# Side-chain swaps in a nanobody against UPF0235 protein DCG48_13125

The starting design was a 113-residue nanobody (VHH) modelled against helices and neighbouring loops of UPF0235 protein DCG48_13125 from Alphaproteobacteria. Structures and outcomes alike came from computation, not experiment.

Target sequence, possibly one domain of the protein: MAGPFAPTAGGLSVRLRLTPGGRANRIEGVIPDADGGRVLKAQVTAAPEKGKANQALVKMLAKEWGIAKSGIEVVQGQTARNKTLLIRGDGAALAEAMTNWCKTKGWSFND

Starting binder: DVQLVESGGGLVQPGGSLRLSCAASESISSIGMMAWYRQGPGEQRELVAVIMNNIPLHYADSVKGRFTISRDNAKNMVYLLMSNLRPEDTAVYYCNRIFGEPWGQGTQVTVSS

A model of the two together, with the target as the first chain:
């Protein structure tokens, strides 16, 4: 199964499913997507309106990954639960780093 | 933002070793990924190594097996141990978080016979 991280010319593409209005801000793991790939699953307490959930998502990921918020952008699915993010930088290096981060969490997407 | 000061560079012969240090102005224990970058003459800055907590997450192919990133959160330090240095490793080395905004002055490493 393809994982949630794909290198691109502009950096790292991250596929993600976001649940707004949840009980907590948390990154929940890696789950299958309908297209046979995998997505990063997350929840935020912020409401879905007016980009609040996207802002909370970016803030949470920036804190978790230790990256500046300005380096993370929602590039697809601004109003949808299924989103694509871009992390600017060296896409191949970021893909390896993020794959290893998932391993430290016990999240697998190669099986 | 955390201020970061790089040190430990110098002139070294091929095959030599250096340990670079990165001192942070504040606690880094809550910062996830820390990284070393380098910029050679006429080149773009490139990512060299990434560490999260005490687990290295990435090394550039050109440095695998020769460089070791490490981190001491109690001392607010990130390190890069460089061994078997080559002329191609000549660069200014920087530490930062991924896509961090203020860059320090860096520390020059020159590998020359």
């Amino acid at each position: 199964m393809a994982g949630p991280f794909a290198p691109t010319a502009g950096g790292l593409s991250v596929r993600l499913r976001l649940t707004p209005g949840g009980r907590a801000n948390r990154i929940e793991g890696v789950i299958p997507d309908a297209d046979g790939g995998r997505v990063l699953k997350a929840q935020v307490t912020a409401a879905p309106e007016k980009g609040k959930a996207n802002q909370a998502l970016v803030k949470m990921l920036a804190k978790e990954w230790g990256i500046a918020k300005s380096g993370i952008e929602v590039v697809q699915g601004q109003t949808a639960r299924n989103k694509t993010l871009l992390i600017r930088g060296d896409g191949a290096a970021l893909a390896e780093a993020m794959t290893n981060w998932c391993k430290t969490k016990g999240w697998s997407f190669n099986d | 933002d955390v201020q970061l000061v790089e040190s430990g560079g110098g002139l070294v012969q091929p095959g030599g070793s250096l340990r670079l240090s990165c001192a942070a102005s504040e606690s880094i224990s809550s910062i996830g990924m820390m990284a070393w970058y380098r910029q050679g003459p006429g080149e773009q800055r490139e990512l060299v190594a990434v560490i999260m907590n005490n687990i290295p997450l990435h090394y550039a192919d050109s440095v695998k097996g020769r460089f070791t990133i490490s981190r001491d959160n109690a001392k607010n330090m990130v390190y890069l141990l460089m061994s078997n240095l080559r002329p191609e490793d000549t660069a200014v080395y920087y530490c930062n978080r991924i896509f961090g905004e203020p860059w320090g002055q860096g520390t020059q490493v020159t590998v020359s016979s």

Numbering runs sequentially along each chain and follows no antibody scheme. In CDR1, binder M33 lay against target W65 and M98. In CDR2, binder M52, I55, L57 and H58 covered a helical stretch from target A93 to T104, while framework K64 formed a salt bridge with target E96. In CDR3, binder R97, I98 and F99 met target G66 to A68, G71 and R88. Each variant was made from the best design so far, and its swaps were carried forward only where stated.

1. The first variant combined G32→K and R97→K. Binder G32 had grazed target K63 to G66, and R97 had rested on target G66. The pair was predicted to underperform the starting design. K32 formed a salt bridge with target E64, but K97 had no lasting contact, and binder M33 lost its backbone hydrogen bond to target W65. The losses may have outweighed the new charge pair, though neither swap could be blamed alone.

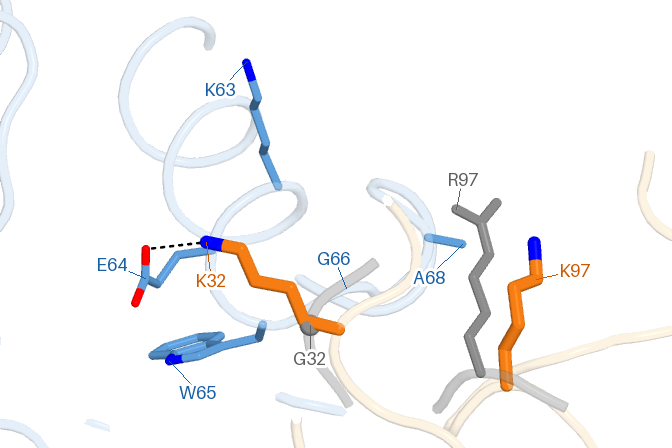
G32→K and R97→K beside target K63 to G66 and A68, with old side chains in gray, new ones in orange and target residues in blue. In every panel, a dashed line is a polar contact in that particular model; the discussion ignores those that don't recur across predictions.

2. The swap G100→L put a side chain on a CDR3 glycine that had no stable contact with the target. This variant's predicted binding was on par with that of the starting design. The leucine found no steady partner either, which probably explained the lack of change.

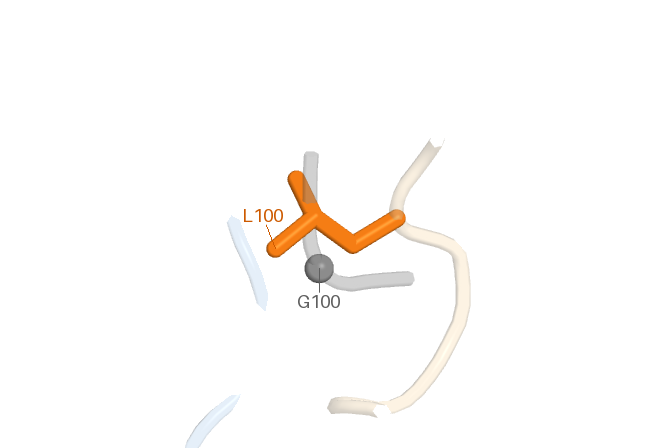
G100→L, with no target residue near enough to be drawn.

3. M33→L and M52→R replaced two methionines. Binder M33 had touched target W65 and M98, with a backbone hydrogen bond to the former, and M52 had leaned on target W101. The takeaway was that predicted binding deteriorated sharply. No reliable pose emerged, so new contacts could not be read. Placing a charge against this largely nonpolar patch was one possible cause.

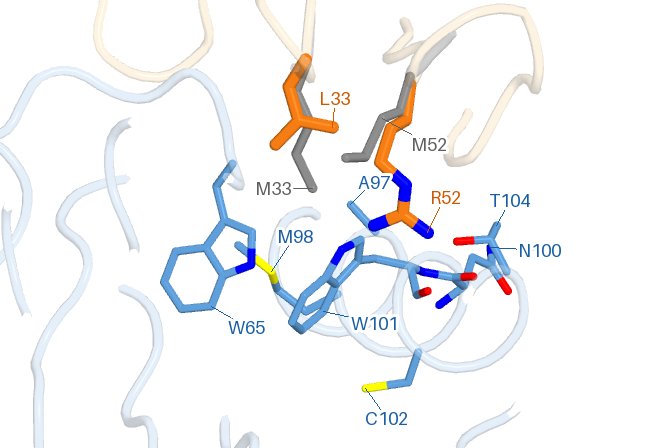
M33→L and M52→R laid onto the earlier design's pose, near target W65, M98 and W101.

4. F99→Y added a hydroxyl to a binder ring that lay against target G71 and R88. With this swap, the binder was expected to hold the target about as tightly as before. Tyrosine kept both contacts and also reached target S70, an addition that seemed to be worth little.

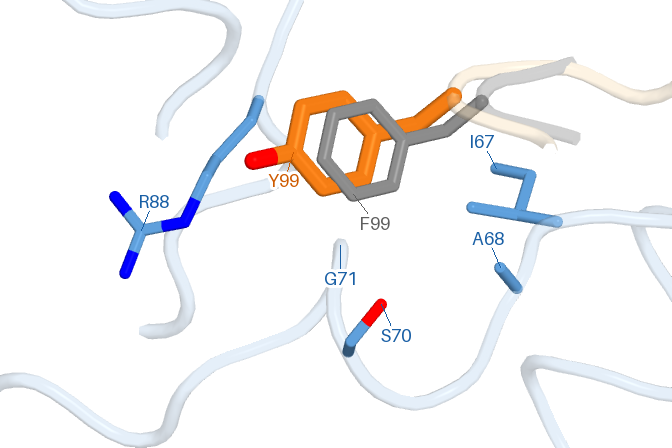
F99→Y with target I67, A68, S70, G71 and R88.

5. G32→D was paired with I55→V. Binder G32 had skimmed target K63 to G66, and I55 had rested on target T104. Set against the starting design, the variant was predicted to fall far short. It could not be placed on the target with confidence. An acid near target E64 or a shorter side chain at target T104 might have been unfavorable, but the effects were not separable.

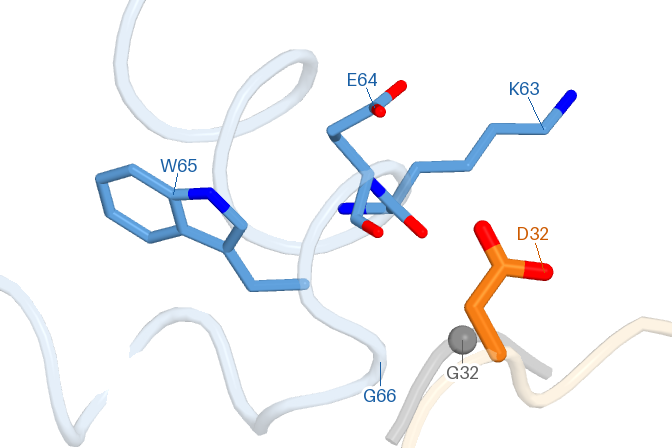
G32→D with target K63, E64, W65 and G66.

6. I31→L moved the branch point of a CDR1 side chain that only brushed target G66. The computed binding of this variant was stronger than that of the starting design, and it became the best design so far. Leucine brushed the same glycine just as lightly, so the contacts did not explain the gain.

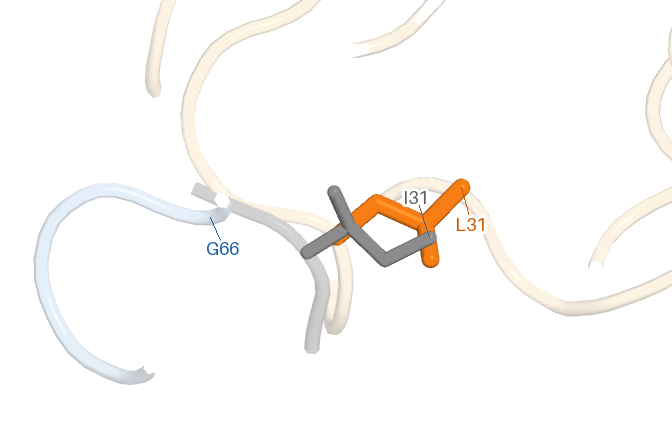
I31→L beside target G66.

7. F99→G removed the binder ring, which now lay against target A68, G71 and R88. The upshot was that predicted binding held steady, and F99 stayed. Glycine only grazed target A68 and S70, but binder I98 gained a backbone hydrogen bond with target A68. That bond may have offset the lost packing.

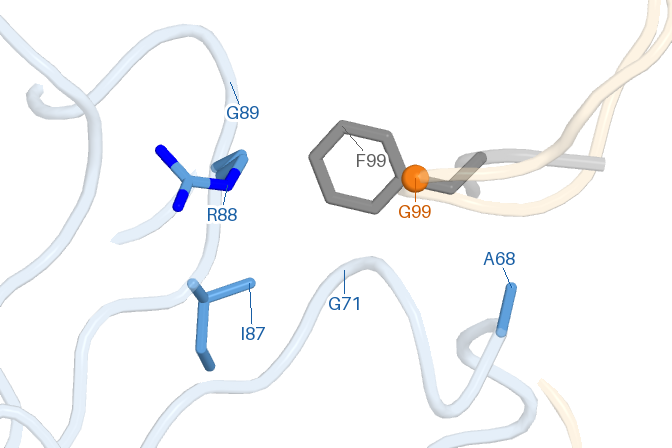
F99→G with target A68, G71 and I87 to G89.

8. G32→S and R97→Q changed two lightly engaged binder residues, the first near target E64 to G66 and the second near target G66. With these swaps, the binder was predicted to hold the target far more loosely. Both new residues merely skimmed target G66. Binder F99 traded target G71 for I67, and binder H58 gained packing against target E96. These small changes did not account for so large a drop.

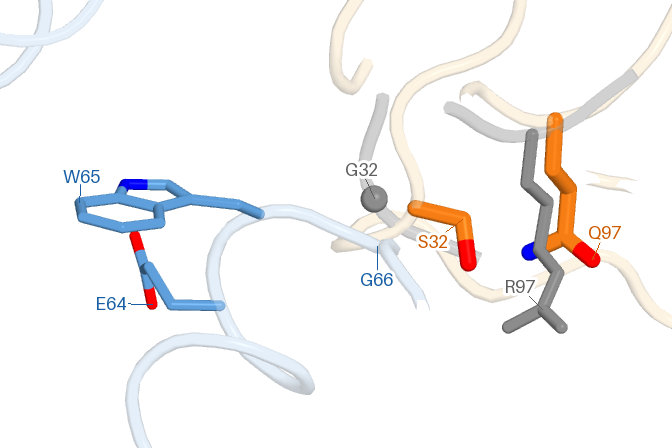
G32→S and R97→Q with target E64, W65 and G66.

9. H58→F was combined with F99→G. Binder H58 had touched target A93 and A97 and hydrogen-bonded to E96, while F99 had covered target A68, G71 and R88. The variant was predicted to outperform the best design so far, and both swaps were carried forward. F58 lay against target A93, E96 and A97, and binder I98 again gained its backbone bond to target A68. Since F99→G alone had been neutral, the gain probably came from a nonpolar ring suiting the two helix alanines, although the swaps may have cooperated.

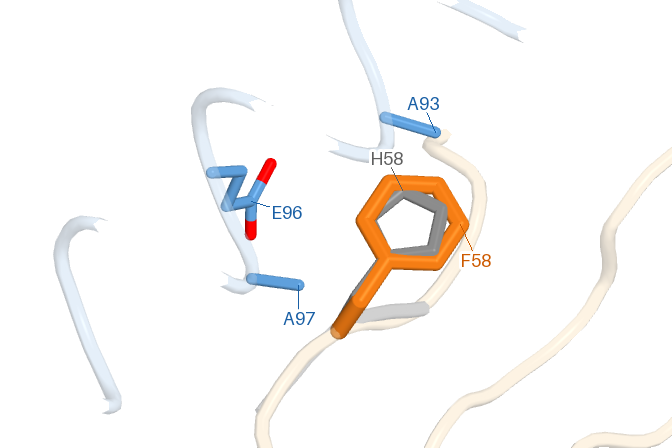
H58→F with target A93, E96 and A97.

10. M33→L was next made alone. Binder M33 had contacted target W65 and M98, with a backbone hydrogen bond to the tryptophan. This variant's modelled binding was weaker than that of the best design so far. Leucine preserved both interactions with target W65 but touched I67 in place of M98. The longer, unbranched methionine apparently fitted this patch better.

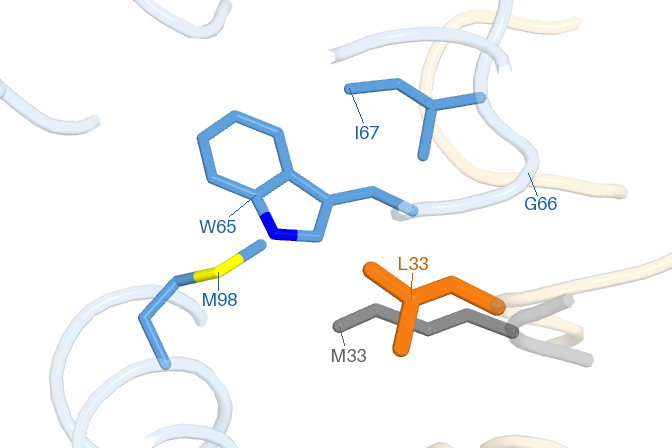
M33→L with target W65, G66, I67 and M98.

11. I55→L reshaped the CDR2 side chain resting on target T104. Here the result was a decline in predicted binding. Leucine still met that threonine, and binder M52 even gained contact with target W65. The contacts offered no clear reason, though isoleucine's branching near the backbone may have suited the loop better.

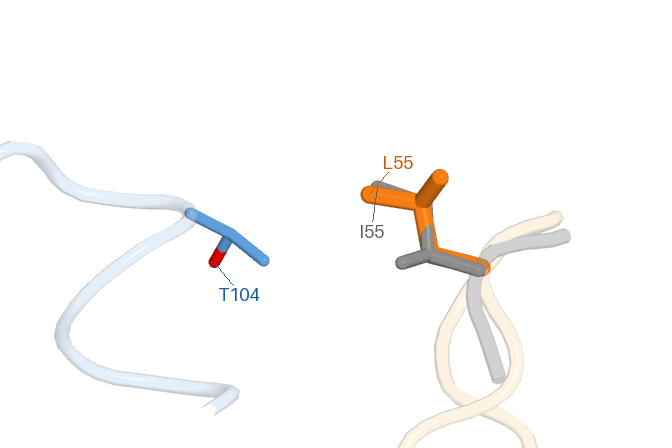
I55→L beside target T104.

12. L31→I restored the original binder residue where leucine had been grazing target G66. On this binder, the reversal was predicted to leave binding about as tight, and L31 was retained. Isoleucine made the same faint contact. The earlier advantage of leucine may therefore have depended on the rest of the design.

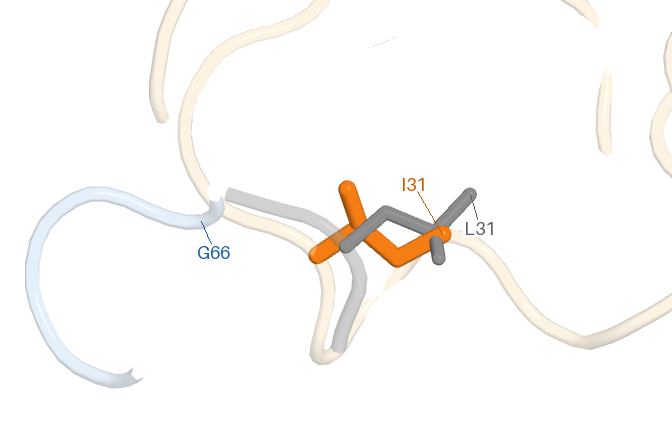
L31→I beside target G66.

13. I98→F enlarged a CDR3 residue that sat against target I67 and L94 and shared a backbone hydrogen bond with target A68. The variant was predicted to underperform the best design so far by a wide margin. Phenylalanine kept both nonpolar contacts, but the hydrogen bond disappeared. The bulkier ring probably held the two backbones apart.

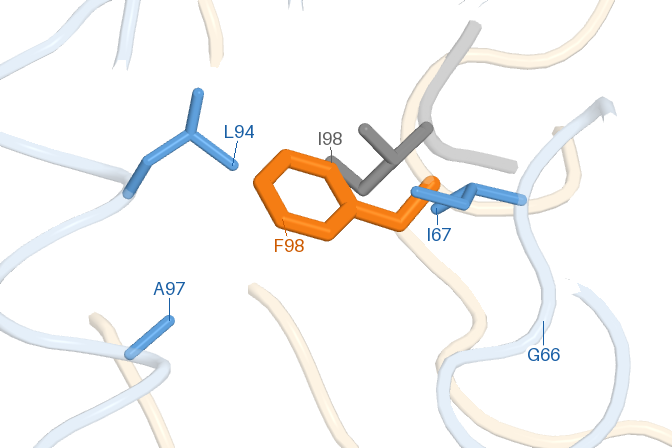
I98→F with target G66, I67, L94 and A97.

14. G100→L was tried again, now alongside binder L31, F58 and G99. Binder G100 still had no steady partner. This variant's predicted binding was far stronger than that of the best design so far, and the swap was carried forward. The pose shifted, with L100 settling against target R88 and G89. Binder S30 gained contact with target I67 and A68, and binder G32 formed a backbone hydrogen bond with target G66. In exchange, binder M33 lost target M98 and its backbone bond to target W65, and binder I55 left target T104. Because the same swap had been neutral in variant 2, the intervening changes, perhaps the adjacent glycine, probably made this pose accessible.

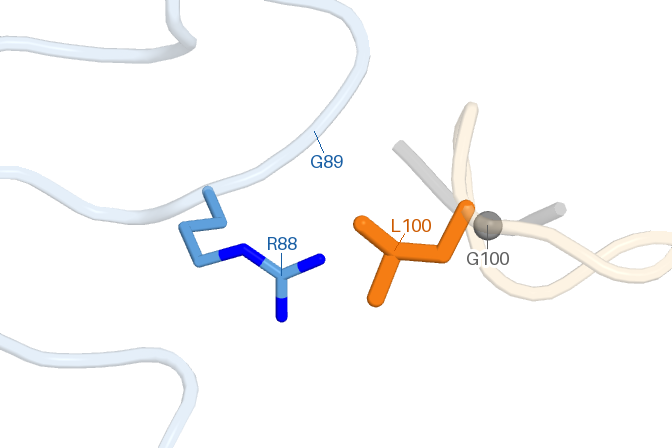
G100→L near target R88 and G89, with the old binder laid onto the new pose.

15. M52→F came with P56→A. Binder M52 had spanned target W65 and W101, whereas P56 had no lasting contact. In short, computed binding deteriorated greatly. F52 left both tryptophans and only grazed target E64, and A56 found no partner. Binder S30 lost its packing, and binder M33 lost the backbone bond it now made with target G66. A rigid ring may have fitted poorly where methionine could bend, though removing proline could also have altered CDR2.

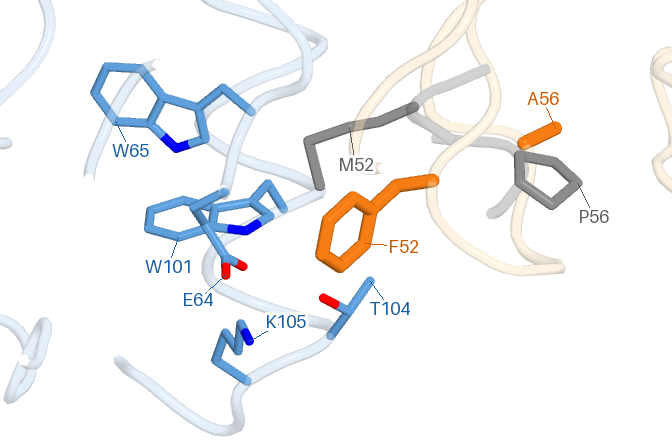
M52→F and P56→A with target E64, W65, W101, T104 and K105.

16. G32→I replaced the binder glycine whose backbone was hydrogen-bonded to target G66. With this swap, the binder was expected to hold the target more loosely. The bond gave way to a faint contact, and binder S30 came off target I67 and A68. A side chain here probably hindered the close approach of CDR1, consistent with the poorer predictions for all three paired swaps that had removed G32.

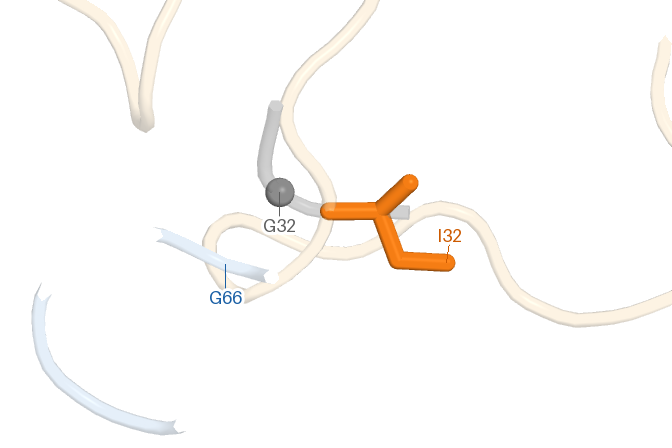
G32→I beside target G66.

17. V50→L was joined with L100→Q. Binder V50 had brushed target A97, and L100 had rested on target R88 and G89. The pair was predicted to stand far below the best design so far. L50 gained packing against target A93 and A97, but Q100 scarcely reached the leucine's former partners, and binder S30 lost its contacts. Putting a polar amide in place of L100 was a plausible cause, although V50→L may have contributed.

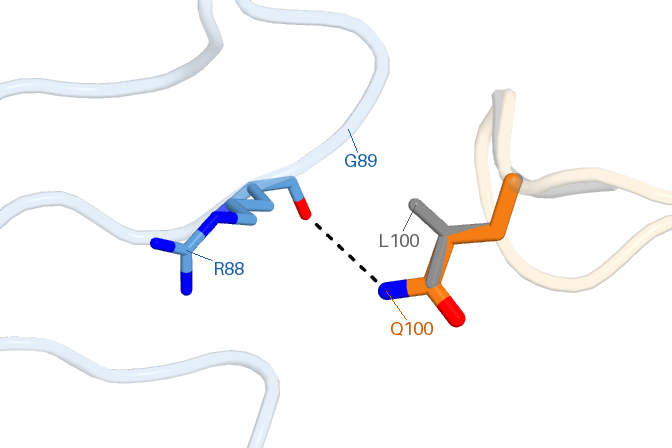
L100→Q with target R88 and G89.

18. S30→G and I98→A trimmed two side chains. Binder S30 had touched target I67 and A68, while I98, in the shifted pose, had lain against target A93 and L94 with a backbone hydrogen bond to target D90. The modelled binding of this variant was far weaker than that of the best design so far. A98 kept the bond but lost the packing, and G30 only skimmed target G66. Binder M33 also traded target W65 for A97. Lost packing at either swapped site, or both, was the likely cost.

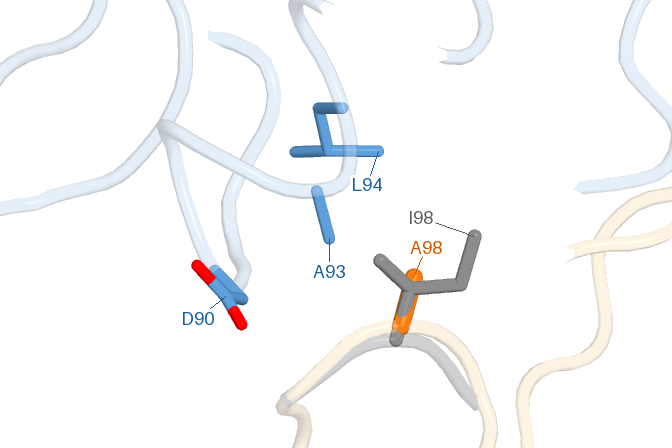
I98→A with target D90, A93 and L94.

19. G99→Q added a polar side chain where the binder glycine had lightly touched target D90. The takeaway was a steep fall in predicted binding. Glutamine lay against target R88 and hydrogen-bonded to its backbone, but binder S30 lost its packing and binder G32 lost its bond to target G66. Large rings had been tolerated here in the earlier pose, so the difficulty may have been specific to the shifted one, where a local gain seemed to pull CDR1 away.

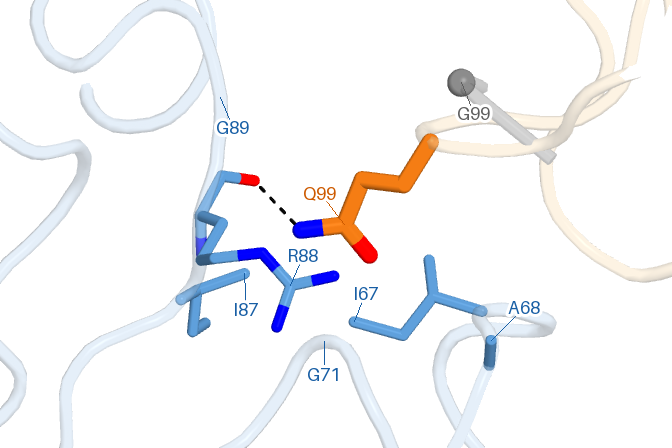
G99→Q near target I67, A68, G71 and I87 to G89, with the old binder laid onto the new pose.

The best design overall was variant 14, carrying I31→L, H58→F, F99→G and G100→L. It was predicted to bind far better than the starting design, and its interface was modelled with confidence.

Final binder: DVQLVESGGGLVQPGGSLRLSCAASESISSLGMMAWYRQGPGEQRELVAVIMNNIPLFYADSVKGRFTISRDNAKNMVYLLMSNLRPEDTAVYYCNRIGLEPWGQGTQVTVSS

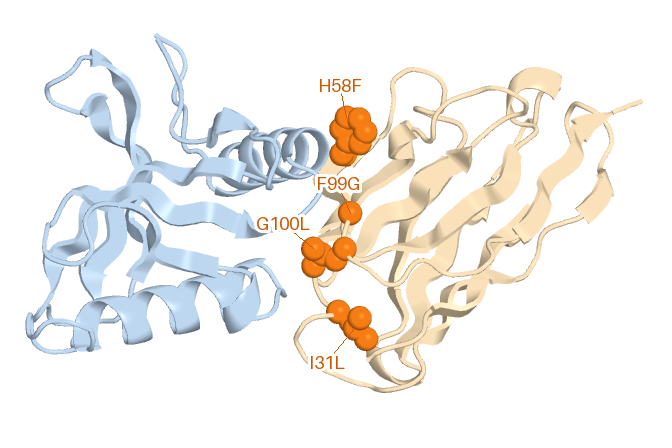
The final complex, with the target in pale blue, the binder in pale orange and side chains that differ from the start as orange spheres.

For this target, the predictions favored nonpolar side chains of the appropriate shape, combined with close backbone pairing. In CDR3, that meant isoleucine at 98 against target A93 and L94 with its backbone bonded to target D90, glycine at 99, and leucine at 100 against target R88 and G89. In CDR2, they favored flexible methionine at 52 across target W65 and W101, isoleucine at 55, and probably phenylalanine at 58 beside target E96. In CDR1, they favored a close fit, with binder S30 against target I67 and A68, glycine at 32 and methionine at 33 both bonded through the backbone to target G66, and the methionine covering target W65 and I67. Binder Y37, L47, N53 and L57 also contributed contacts but were never varied.

The predictions argued against a side chain at binder position 32, leucine at 33 or 55, phenylalanine at 98 and glutamine at 99. Less certainly, because the evidence came from paired swaps, they argued against arginine or a ring at 52, alanine at 98 and a polar residue at 100. A new salt bridge or hydrogen bond did not improve predicted binding when, as in variants 1 and 19, CDR1 lost backbone pairing that nothing replaced.